# An antibody Fv on an acidic loop of a GATA-type domain

The surface covered here is mostly one exposed loop of the target, a GATA-type domain-containing protein from Streptomycetaceae. The loop is rich in acidic side chains, broken up by small residues, a serine and a phenylalanine. A second, smaller patch nearby offers an arginine, a glycine and a proline. A binder therefore meets negative charge, a little greasy surface and a good deal of exposed backbone.

The binder is an antibody Fv, with heavy chain VH and light chain VL. Both the structures and the effects on binding described below come from a prediction model; they are plausible estimates, and nothing was measured.

Target sequence: MEHELRAEYADGFSPEDADAVVKTWHVVREAGTTGMCGRELSPAAATRSADDWGKGGVPICHSCGALYLRESP

Starting design: VH: QVQLVQSGAEVKETGESLNISCKVSGNGFTIYPVSWVRQMPGNGLEWMGRIRAADSETNYRPSFQGHVTISADKSTSTAYLQWRSLKASDTAMYYCARPSVSYDSSGKITSYKIIWGQGTMVTVSS VL: EIVMTQSPLTLPVTPGAPASISCRSSQSVVASNGKNLLDWYLQKPGQSPQLLIYLASNRASGVPDRFSGSGSGTDFTLKISRVEAEDVGVYYCMQRIGRKDFGQGTRLEIK

A model of the two together, with the target as the first chain:
Amino acid sequence: MEHELRAEYADGFSPEDADAVVKTWHVVREAGTTGMCGRELSPAAATRSADDWGKGGVPICHSCGALYLRESP
Amino acid sequence: QVQLVQSGAEVKETGESLNISCKVSGNGFTIYPVSWVRQMPGNGLEWMGRIRAADSETNYRPSFQGHVTISADKSTSTAYLQWRSLKASDTAMYYCARPSVSYDSSGKITSYKIIWGQGTMVTVSS
Amino acid sequence: EIVMTQSPLTLPVTPGAPASISCRSSQSVVASNGKNLLDWYLQKPGQSPQLLIYLASNRASGVPDRFSGSGSGTDFTLKISRVEAEDVGVYYCMQRIGRKDFGQGTRLEIK
């Protein structure tokens, strides 16, 4: 199963904002828009490789991380 | 406090390469996009592009695409603006800038501002 | 590209008088969340630009309350209720849908 990170933006920001600030990166399955934690995310939100999960300097959802680790080989 | 410190002024000739830098002190280098803004002598501000350091995702104004390269080094918290071959029309002041957001203990935003570097003057003679 | 048009381009003002600067965008700058992605900047002589107003009407931290922004969609206004000598410089509007586009600038001068 392929996973990716999908952004949750801070209050007042939207995906098309050139200054958009990501509050939290969530793990989603495939190209899904629901975090593994159950959070609904914008289909237009930024995505990045799930390989970035756990690397420093990236604000990630801990609930998504725990669930992702259970599914990882 | 977050500060953006740019490399020093440059005097170059046409056809030379150049790499100028913007070092970001403080937190958040991988979270916040860093923009580059050009100001030609006697002219207004012109956004050139920006980079998000976390994934090196760039967005350029089309007129600069292919003429400049924007990059970042996460290990030094430094963004770069790079020319392979300078033109006389590249003579300008160059600023870097990024947003800065503060949060309270509940995670709500308490302030929004833009932090600017001091500028790097680039002079290109023919 | 969204073209941002400011007027006037030069604005001489008597000290203590009000000032008003207009900014018109070639397209709507309203984001999917309903916010106007329109900011105002001041560049004082010899300095880097500084943010004055974000999202059309919010004053940035440390900006005096004599500065105010208004407007929506494509038409925006920056007002200074009482101009002071420290307000001299070039004022820019800027849109940030997708990319950033600055207006050409309005030079405020004390006469």
């Amino acid at each position: 199963m392929e996973h990716e990170l999908r952004a949750e933006y801070a209050d007042g920001f939207s995906p098309e904002d050139a200054d958009a600030v990501v509050k939290t990166w969530h793990v989603v399955r495939e190209a899904g828009t629901t975090g593994m934690c159950g959070r609904e995310l914008s289909p237009a939100a930024a995505t990045r490789s799930a390989d970035d999960w756990g690397k420093g300097g990236v604000p990630i959802c801990h609930s998504c991380g725990a669930l992702y680790l259970r599914e990882s080989p | 406090q977050v500060q953006l410190v740019q490399s020093g002024a440059e005097v170059k000739e046409t056809g030379e390469s150049l790499n100028i830098s913007c070092k970001v002190s403080g937190n958040g280098f991988t979270i916040y996009p860093v923009s580059w803004v050009r100001q030609m002598p006697g002219n207004g501000l012109e956004w050139m592009g920006r980079i998000r350091a976390a994934d090196s995702e760039t967005n350029y104004r089309p007129s600069f695409q292919g003429h400049v390269t924007i990059s970042a080094d996460k290990s030094t918290s430094t963004a770069y603006l790079q020319w392979r071959s300078l033109k006389a029309s590249d003579t300008a002041m160059y600023y870097c800038a990024r947003p800065s957001v503060s949060y309270d203990s509940s995670g709500k935003i308490t302030s929004y501002k833009i932090i600017w570097g001091q500028g790097t003057m680039v002079t290109v003679s023919s | 590209e969204i073209v941002m048009t400011q007027s006037p381009l030069t604005l001489p003002v008597t000290p203590g008088a009000p000032a008003s600067i207009s900014c018109r965008s070639s397209q709507s700058v309203v984001a999917s969340n309903g916010k106007n992605l329109l900011d105002w900047y001041l560049q004082k002589p010899g300095q880097s630009p500084q943010l004055l107003i974000y999202l059309a009407s919010n004053r940035a931290s440390g900006v005096p309350d004599r500065f105010s922004g208004s407007g929506s969609g494509t038409d925006f206004t920056l007002k200074i209720s009482r101009v002071e000598a420290e307000d001299v410089g070039v004022y820019y509007c800027m849109q940030r849908i997708g990319r950033k586009d600055f207006g050409q600038g309005t030079r405020l001068e004390i006469k």

Residues are numbered sequentially along each chain, not by an antibody scheme.

In the starting model, VH reached target residues A10, F13, D19 and V21 through its first and third CDRs, and R48, G57 and P59 through its first and second. VL lay along S14 to D19. Its R96 paired with D17 and its K100 with D19, while the backbones of S32 and G98 hydrogen-bonded to E16. Each round below tried two changes together on the running best, so the effect of either one alone is rarely known.

## Round 1: VH I114N and VL N33F

The changes were I to N at position 114 of VH, in CDR-H3, and N to F at position 33 of VL, in CDR-L1. Computed binding stayed about level, and the running best was kept. VH position 114 only grazed D19 before and after. At VL position 33, phenylalanine rested on S14 much as asparagine had. A large aromatic ring probably gains little from a small, polar serine.

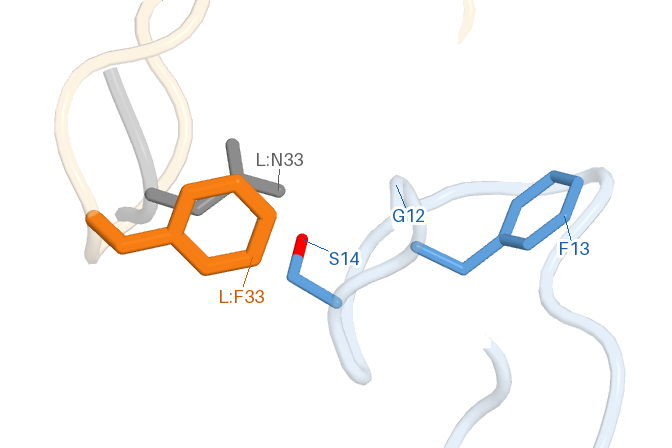
Close-up of N to F at position 33 of VL near target residues G12, F13 and S14, with the old side chain gray, the new one orange and the target blue. Dashes in these pictures mark polar contacts in a single prediction; only those that persist from model to model count as bonds in the text.

## Round 2: VH Y103D and VH I109V

Both changes fell in CDR-H3: Y to D at position 103 and I to V at position 109. The calculation showed no real difference, and neither was carried forward. Tyrosine 103 had lain against A10; the shorter, charged aspartate lost that contact. Valine 109 kept the same light touch on D11 and F13 as isoleucine, as expected for two similar greasy side chains. The contacts do not explain why losing the tyrosine cost nothing.

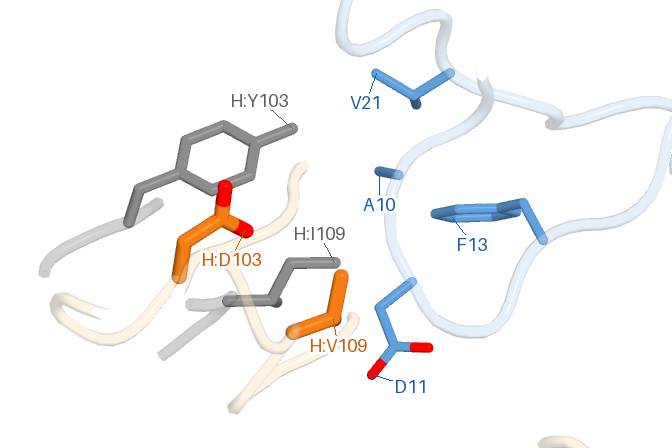
Close-up of Y to D at position 103 and I to V at position 109 of VH, near target residues A10, D11, F13 and V21.

## Round 3: VH P33Y and VH Y112F

Here P became Y at position 33, in CDR-H1, and Y became F at position 112, in CDR-H3. The pair was predicted to strengthen binding, and it became the running best. Tyrosine 33 still sat against D19, now with a larger aromatic side chain. Phenylalanine 112 kept its contact with F13 but gave up the tyrosine's hydrogen bond to D19. Elsewhere, the side chain of VH R50 now hydrogen-bonded to the backbone of A18. The larger surface at position 33 may have outweighed the lost hydrogen bond, but the two changes were not separated.

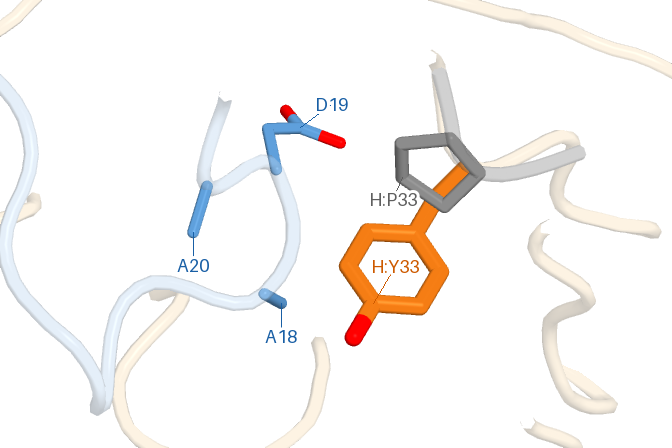
Close-up of P to Y at position 33 of VH beside target residues A18, D19 and A20.

## Round 4: VH Y103S and VH G107Q

Two CDR-H3 changes followed: Y to S at position 103 and G to Q at position 107. Computed binding was essentially unchanged, so the running best stood. Serine was too short to keep the tyrosine's contacts with A10 and D11. Glutamine 107 brushed D11, as glycine had, and also K23. The backbone hydrogen bond from VH I109 to D11 disappeared as well. The contacts do not show what offset these losses.

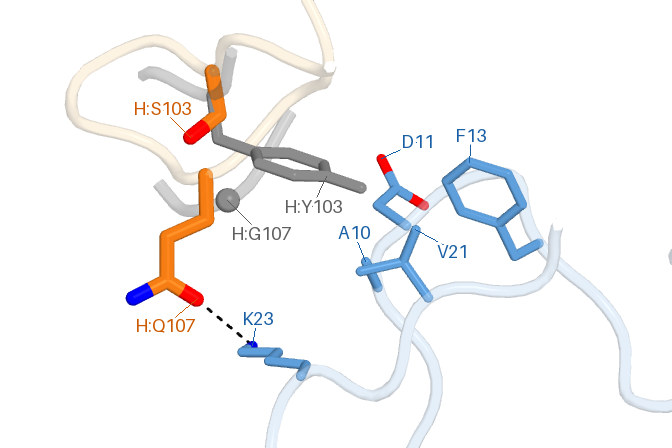
Close-up of Y to S at position 103 and G to Q at position 107 of VH, near target residues A10, D11, F13, V21 and K23.

## Round 5: VH T30I and VL L37F

This round paired T to I at position 30 of VH, in CDR-H1, with L to F at position 37 of VL, in CDR-L1. Computed binding went down, and both were dropped. The threonine side chain had hydrogen-bonded to the backbone of G57; isoleucine could only lie against that glycine. Phenylalanine 37 kept the leucine's contact with D17 and added one with E16. Losing a polar partner for G57 is a plausible cause, though the phenylalanine cannot be cleared.

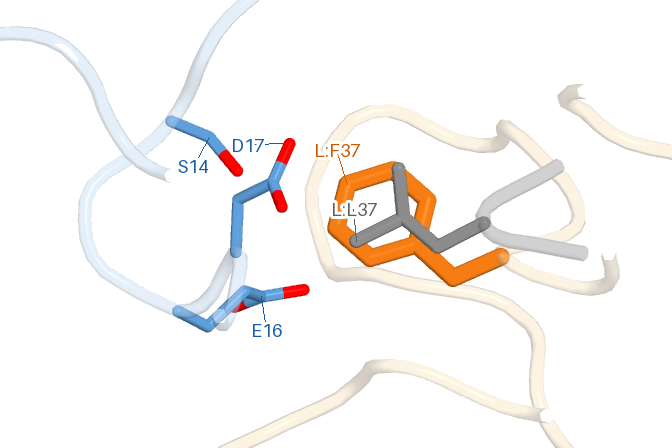
Close-up of L to F at position 37 of VL near target residues S14, E16 and D17.

## Round 6: VL L37E and VL I97L

The light chain took L to E at position 37, in CDR-L1, and I to L at position 97, in CDR-L3. The pair was disfavored by the calculation and set aside. Leucine 97 covered E16 just as isoleucine had. Glutamate 37 gained a hydrogen bond to S14 but placed its negative charge close to D17. Repulsion between those like charges is the likeliest reason, although the change at 97 came along with it.

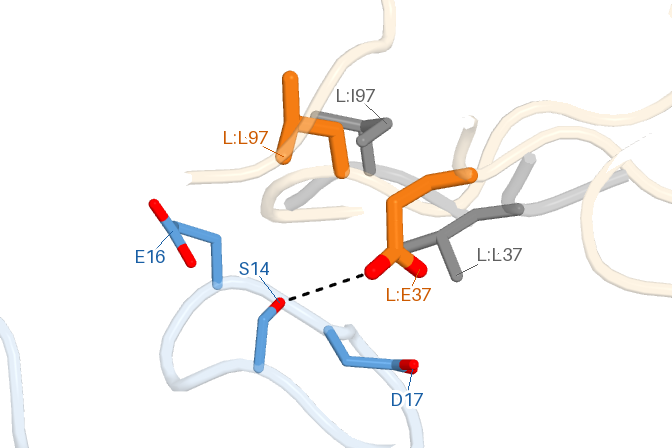
Close-up of L to E at position 37 and I to L at position 97 of VL, near target residues S14, E16 and D17.

## Round 7: VH V101I and VL V30L

V became I at position 101 of VH, in CDR-H3, and V became L at position 30 of VL, in CDR-L1. Neither harm nor gain was computed, and the running best remained. Isoleucine 101 stayed against F13, where valine had been. VL position 30 did not reach the target with either residue. Both changes swapped one greasy side chain for a slightly larger one, which may be why so little moved.

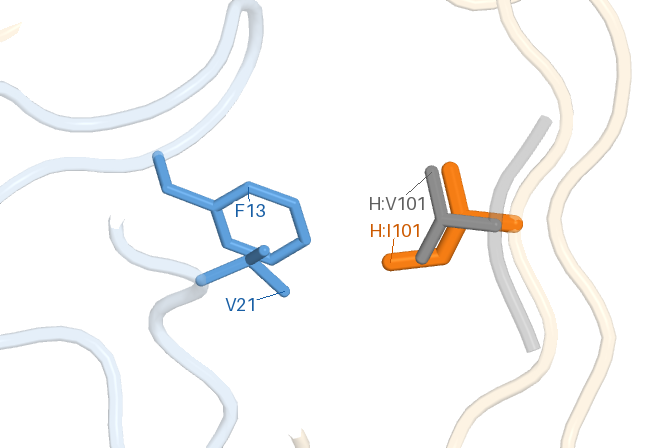
Close-up of V to I at position 101 of VH beside target residues F13 and V21.

## Round 8: VH Y32F and VL S32Y

Each chain changed at its own position 32, both in a first CDR: Y to F in VH and S to Y in VL. Predicted binding held steady, and neither change was kept. Phenylalanine covered V21 as tyrosine had, so the hydroxyl was probably not needed against that greasy residue. In VL, tyrosine lost the serine side chain's hydrogen bond to E16, but the backbone hydrogen bond at this position survived.

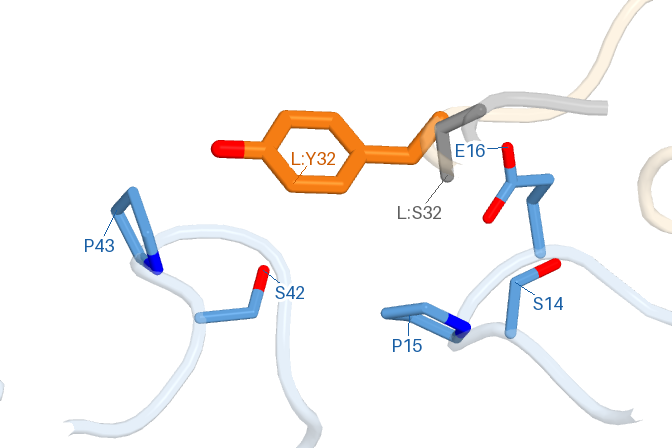
Close-up of S to Y at position 32 of VL, near target residues S14, P15, E16, S42 and P43.

## Round 9: VL S32A and VL G98N

The changes were S to A at position 32, in CDR-L1, and G to N at position 98, in CDR-L3. The calculation again found little to choose between new and old, and the running best was retained. Alanine removed the side-chain hydrogen bond to E16 and left the backbone one. Asparagine 98 also preserved its backbone hydrogen bond to E16 and added side-chain contact there. The surviving backbone bonds may account for the steady result.

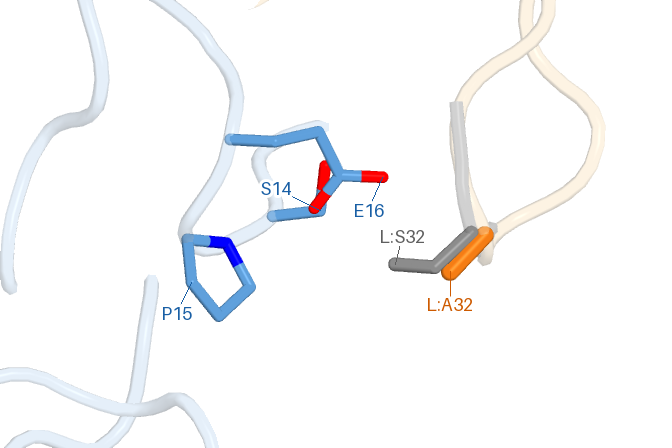
Close-up of S to A at position 32 of VL near target residues S14, P15 and E16.

## Round 10: VL A31Y and VL R99K

A was replaced by Y at position 31, in CDR-L1, and R by K at position 99, in CDR-L3. The pair was predicted to weaken binding and was not adopted. Tyrosine 31 gained contact with S14 and a hydrogen bond to E16, where alanine had simply rested on E16. Yet the neighboring backbone hydrogen bond from S32 to E16 was lost, as were contacts between CDR-H3 and D11. The tyrosine's bulk may have disturbed the fit. Lysine 99, like arginine, only skimmed A18.

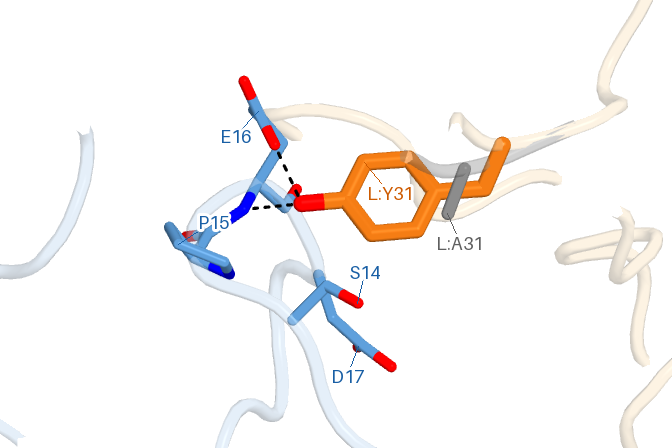
Close-up of A to Y at position 31 of VL near target residues S14, P15, E16 and D17.

## Round 11: VL G98P and VL R99F

Adjacent CDR-L3 residues changed: G to P at position 98 and R to F at position 99. Computed binding fell, and the running best was left as it was. Glycine's backbone hydrogen bond to E16 vanished, leaving proline in only slight contact with E16 and A18. Proline has less backbone hydrogen-bonding capacity than other residues, which probably explains that loss. Phenylalanine 99 met A18 as lightly as arginine had.

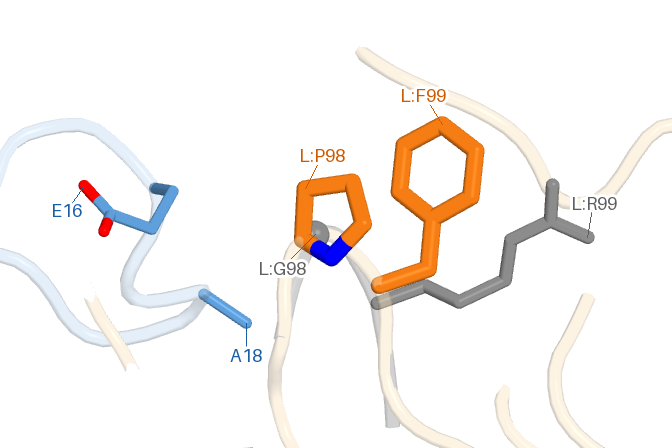
Close-up of G to P at position 98 and R to F at position 99 of VL, near target residues E16 and A18.

## Round 12: VL I97V and VL R99H

In CDR-L3, I became V at position 97 and R became H at position 99. The outcome was a near tie, and the changes were not carried forward. Valine covered E16 as isoleucine had, and histidine 99 made the same faint contact with A18 as arginine. Valine's similar greasy character fits the small effect. The backbone hydrogen bond from VH I109 to D11 was lost, without visible cost.

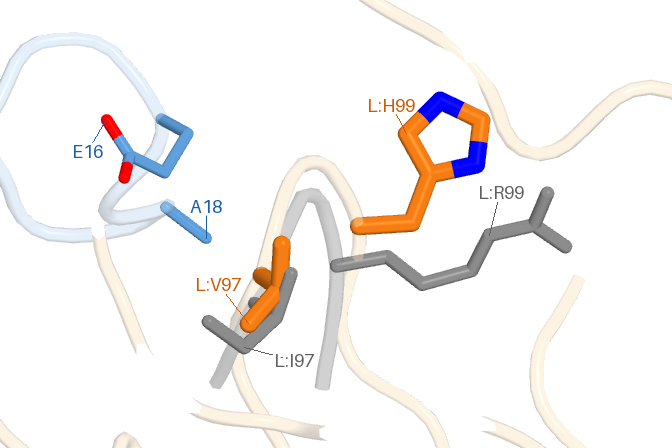
Close-up of I to V at position 97 and R to H at position 99 of VL, near target residues E16 and A18.

## Round 13: VH R50Y and VL S32W

R became Y at position 50 of VH, in CDR-H2, and S became W at position 32 of VL, in CDR-L1. Together they were computed to be unfavorable, and both were discarded. Tyrosine 50 lay against A18 but lost the arginine's hydrogen bond to that residue's backbone. Tryptophan 32 kept its backbone hydrogen bond to E16 and traded the serine's side-chain bond for surface contact. The lost bond at position 50 is one likely cause; tryptophan's bulk is another.

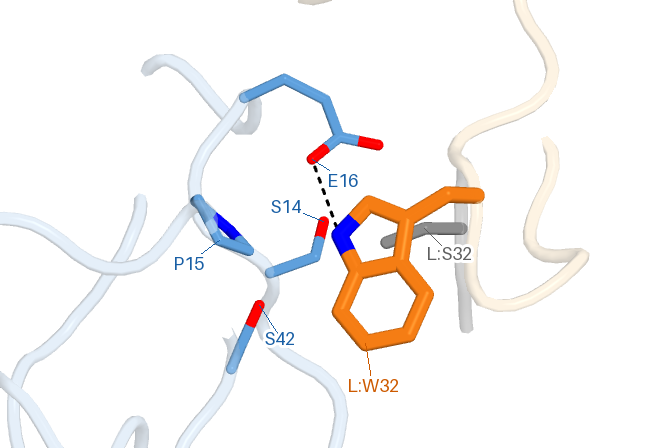
Close-up of S to W at position 32 of VL near target residues S14, P15, E16 and S42.

## Round 14: VH I31T and VL N33D

The changes were I to T at position 31 of VH and N to D at position 33 of VL, both in a first CDR. The calculation favored them, and the pair became the running best. Isoleucine 31 had only skimmed G57 and P59; threonine touched V21 just as lightly. Aspartate 33 kept the asparagine's contact with S14 and added a hydrogen bond to it. VH D55 also formed a salt bridge with R48. The new polar contact with S14 may have helped, but the share owed to each change is unknown.

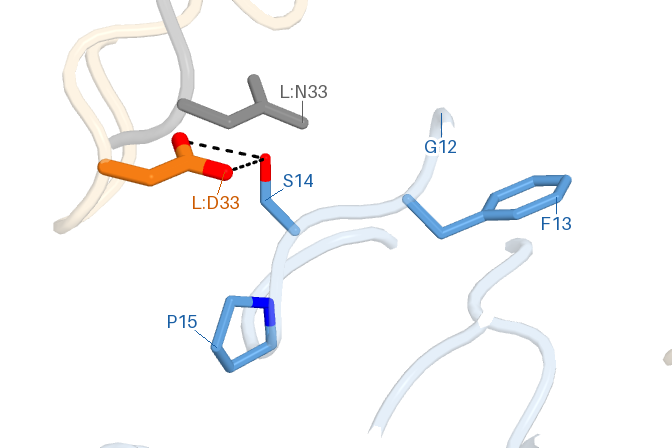
Close-up of N to D at position 33 of VL near target residues G12, F13, S14 and P15.

## Round 15: VH Y103H and VL L55M

Y gave way to H at position 103 of VH, in CDR-H3, and L to M at position 55 of VL, in CDR-L2. Computed binding declined, so the running best held. Histidine kept both of the tyrosine's contacts with D11: a hydrogen bond to its backbone and surface contact. Methionine 55 touched G12, as leucine had, and also D17. Farther off, VL D33 lost its hydrogen bond to S14. The contacts at the changed positions do not explain the decline.

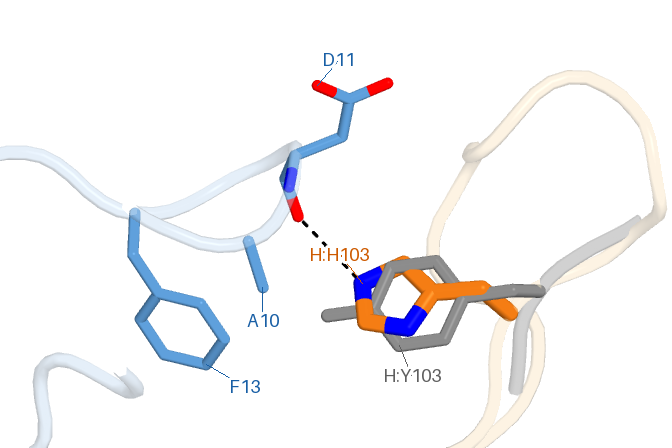
Close-up of Y to H at position 103 of VH near target residues A10, D11 and F13.

## Round 16: VH R50G and VL L55V

R became G at position 50 of VH, and L became V at position 55 of VL, each in a second CDR. The pair was predicted to weaken binding and went no further. Glycine, having no side chain, could not replace the arginine's hydrogen bond to the backbone of A18. VH Y33 and N59 formed new ones there, apparently without making up the difference. Valine 55 rested more firmly on G12 than leucine had, so the loss at position 50 is the likelier cause.

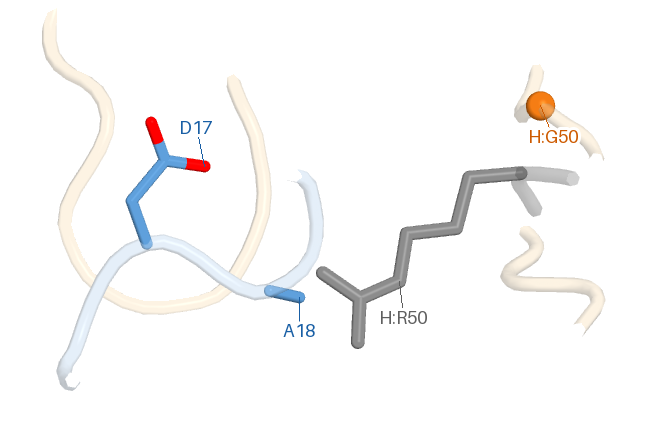
Close-up of R to G at position 50 of VH near target residues D17 and A18.

## Round 17: VL G98A and VL R99A

Alanine replaced G at position 98 and R at position 99, both in CDR-L3. Computed binding barely shifted, and the running best was not replaced. Alanine 98 kept the backbone hydrogen bond to E16, and alanine 99 grazed A18 as arginine had. The arginine's long, charged side chain was apparently doing little there.

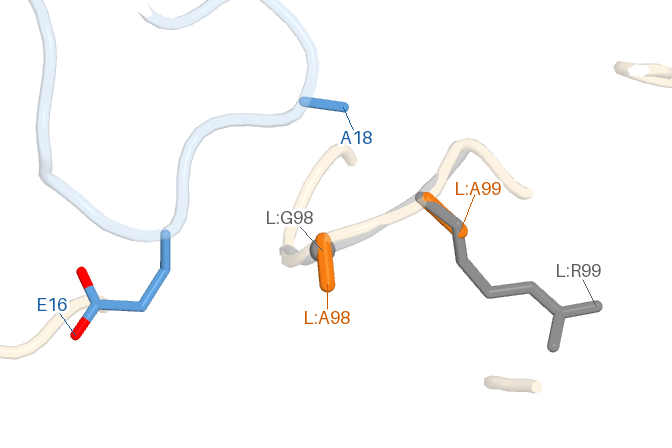
Close-up of G to A at position 98 and R to A at position 99 of VL, near target residues E16 and A18.

## The best design

The best design overall was the one from round 14. It carried P33Y, Y112F and I31T in VH and N33D in VL, and was predicted to bind far better than the start. The modelled interface itself deserves only moderate confidence.

Best design: VH: QVQLVQSGAEVKETGESLNISCKVSGNGFTTYYVSWVRQMPGNGLEWMGRIRAADSETNYRPSFQGHVTISADKSTSTAYLQWRSLKASDTAMYYCARPSVSYDSSGKITSFKIIWGQGTMVTVSS VL: EIVMTQSPLTLPVTPGAPASISCRSSQSVVASDGKNLLDWYLQKPGQSPQLLIYLASNRASGVPDRFSGSGSGTDFTLKISRVEAEDVGVYYCMQRIGRKDFGQGTRLEIK

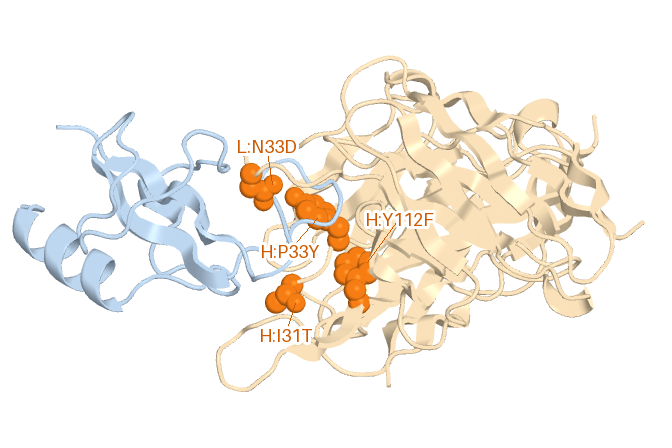
The whole complex, with the target pale blue, the binder pale orange and the side chains that differ from the start shown as orange spheres.

## What this target wants from a binder

The predictions favor a binder that follows the acidic loop with well-placed hydrogen bonds, positive charge and modest greasy contacts.

In VH, position 50 seems to want arginine, whose side chain hydrogen-bonds to the backbone of A18. Tyrosine and glycine both came with a drop in predicted binding, though each had a partner change. Tyrosine at 33, against D19, and phenylalanine at 112, against F13, were favored as a pair. An aromatic residue at 32 suits V21, with or without a hydroxyl, and valine or isoleucine at 101 suits F13. Position 103 is less clear: aspartate and serine were tolerated, while histidine arrived in a losing pair.

In VL, the backbone hydrogen bonds to E16 from positions 32 and 98 look more important than the side chains there. Serine, alanine and tyrosine all served at 32, and glycine, alanine and asparagine at 98; proline at 98 is best avoided. Aspartate at 33 suits S14, although its benefit was never separated from that of threonine at VH 31. Leucine is the safest choice at 37, since glutamate and phenylalanine both appeared in losing pairs. Position 99 accepts alanine or histidine. R96 and K100 pair with D17 and D19 in the model; they were never varied, so their value is inferred from charge alone.

Two cautions remain. New negative charge close to D17 is a poor prospect, and so is bulk at VL 31. And a contact gained or lost is not a verdict: the hydrogen bond from VH I109 to D11 vanished in rounds that held level as well as in rounds that lost ground.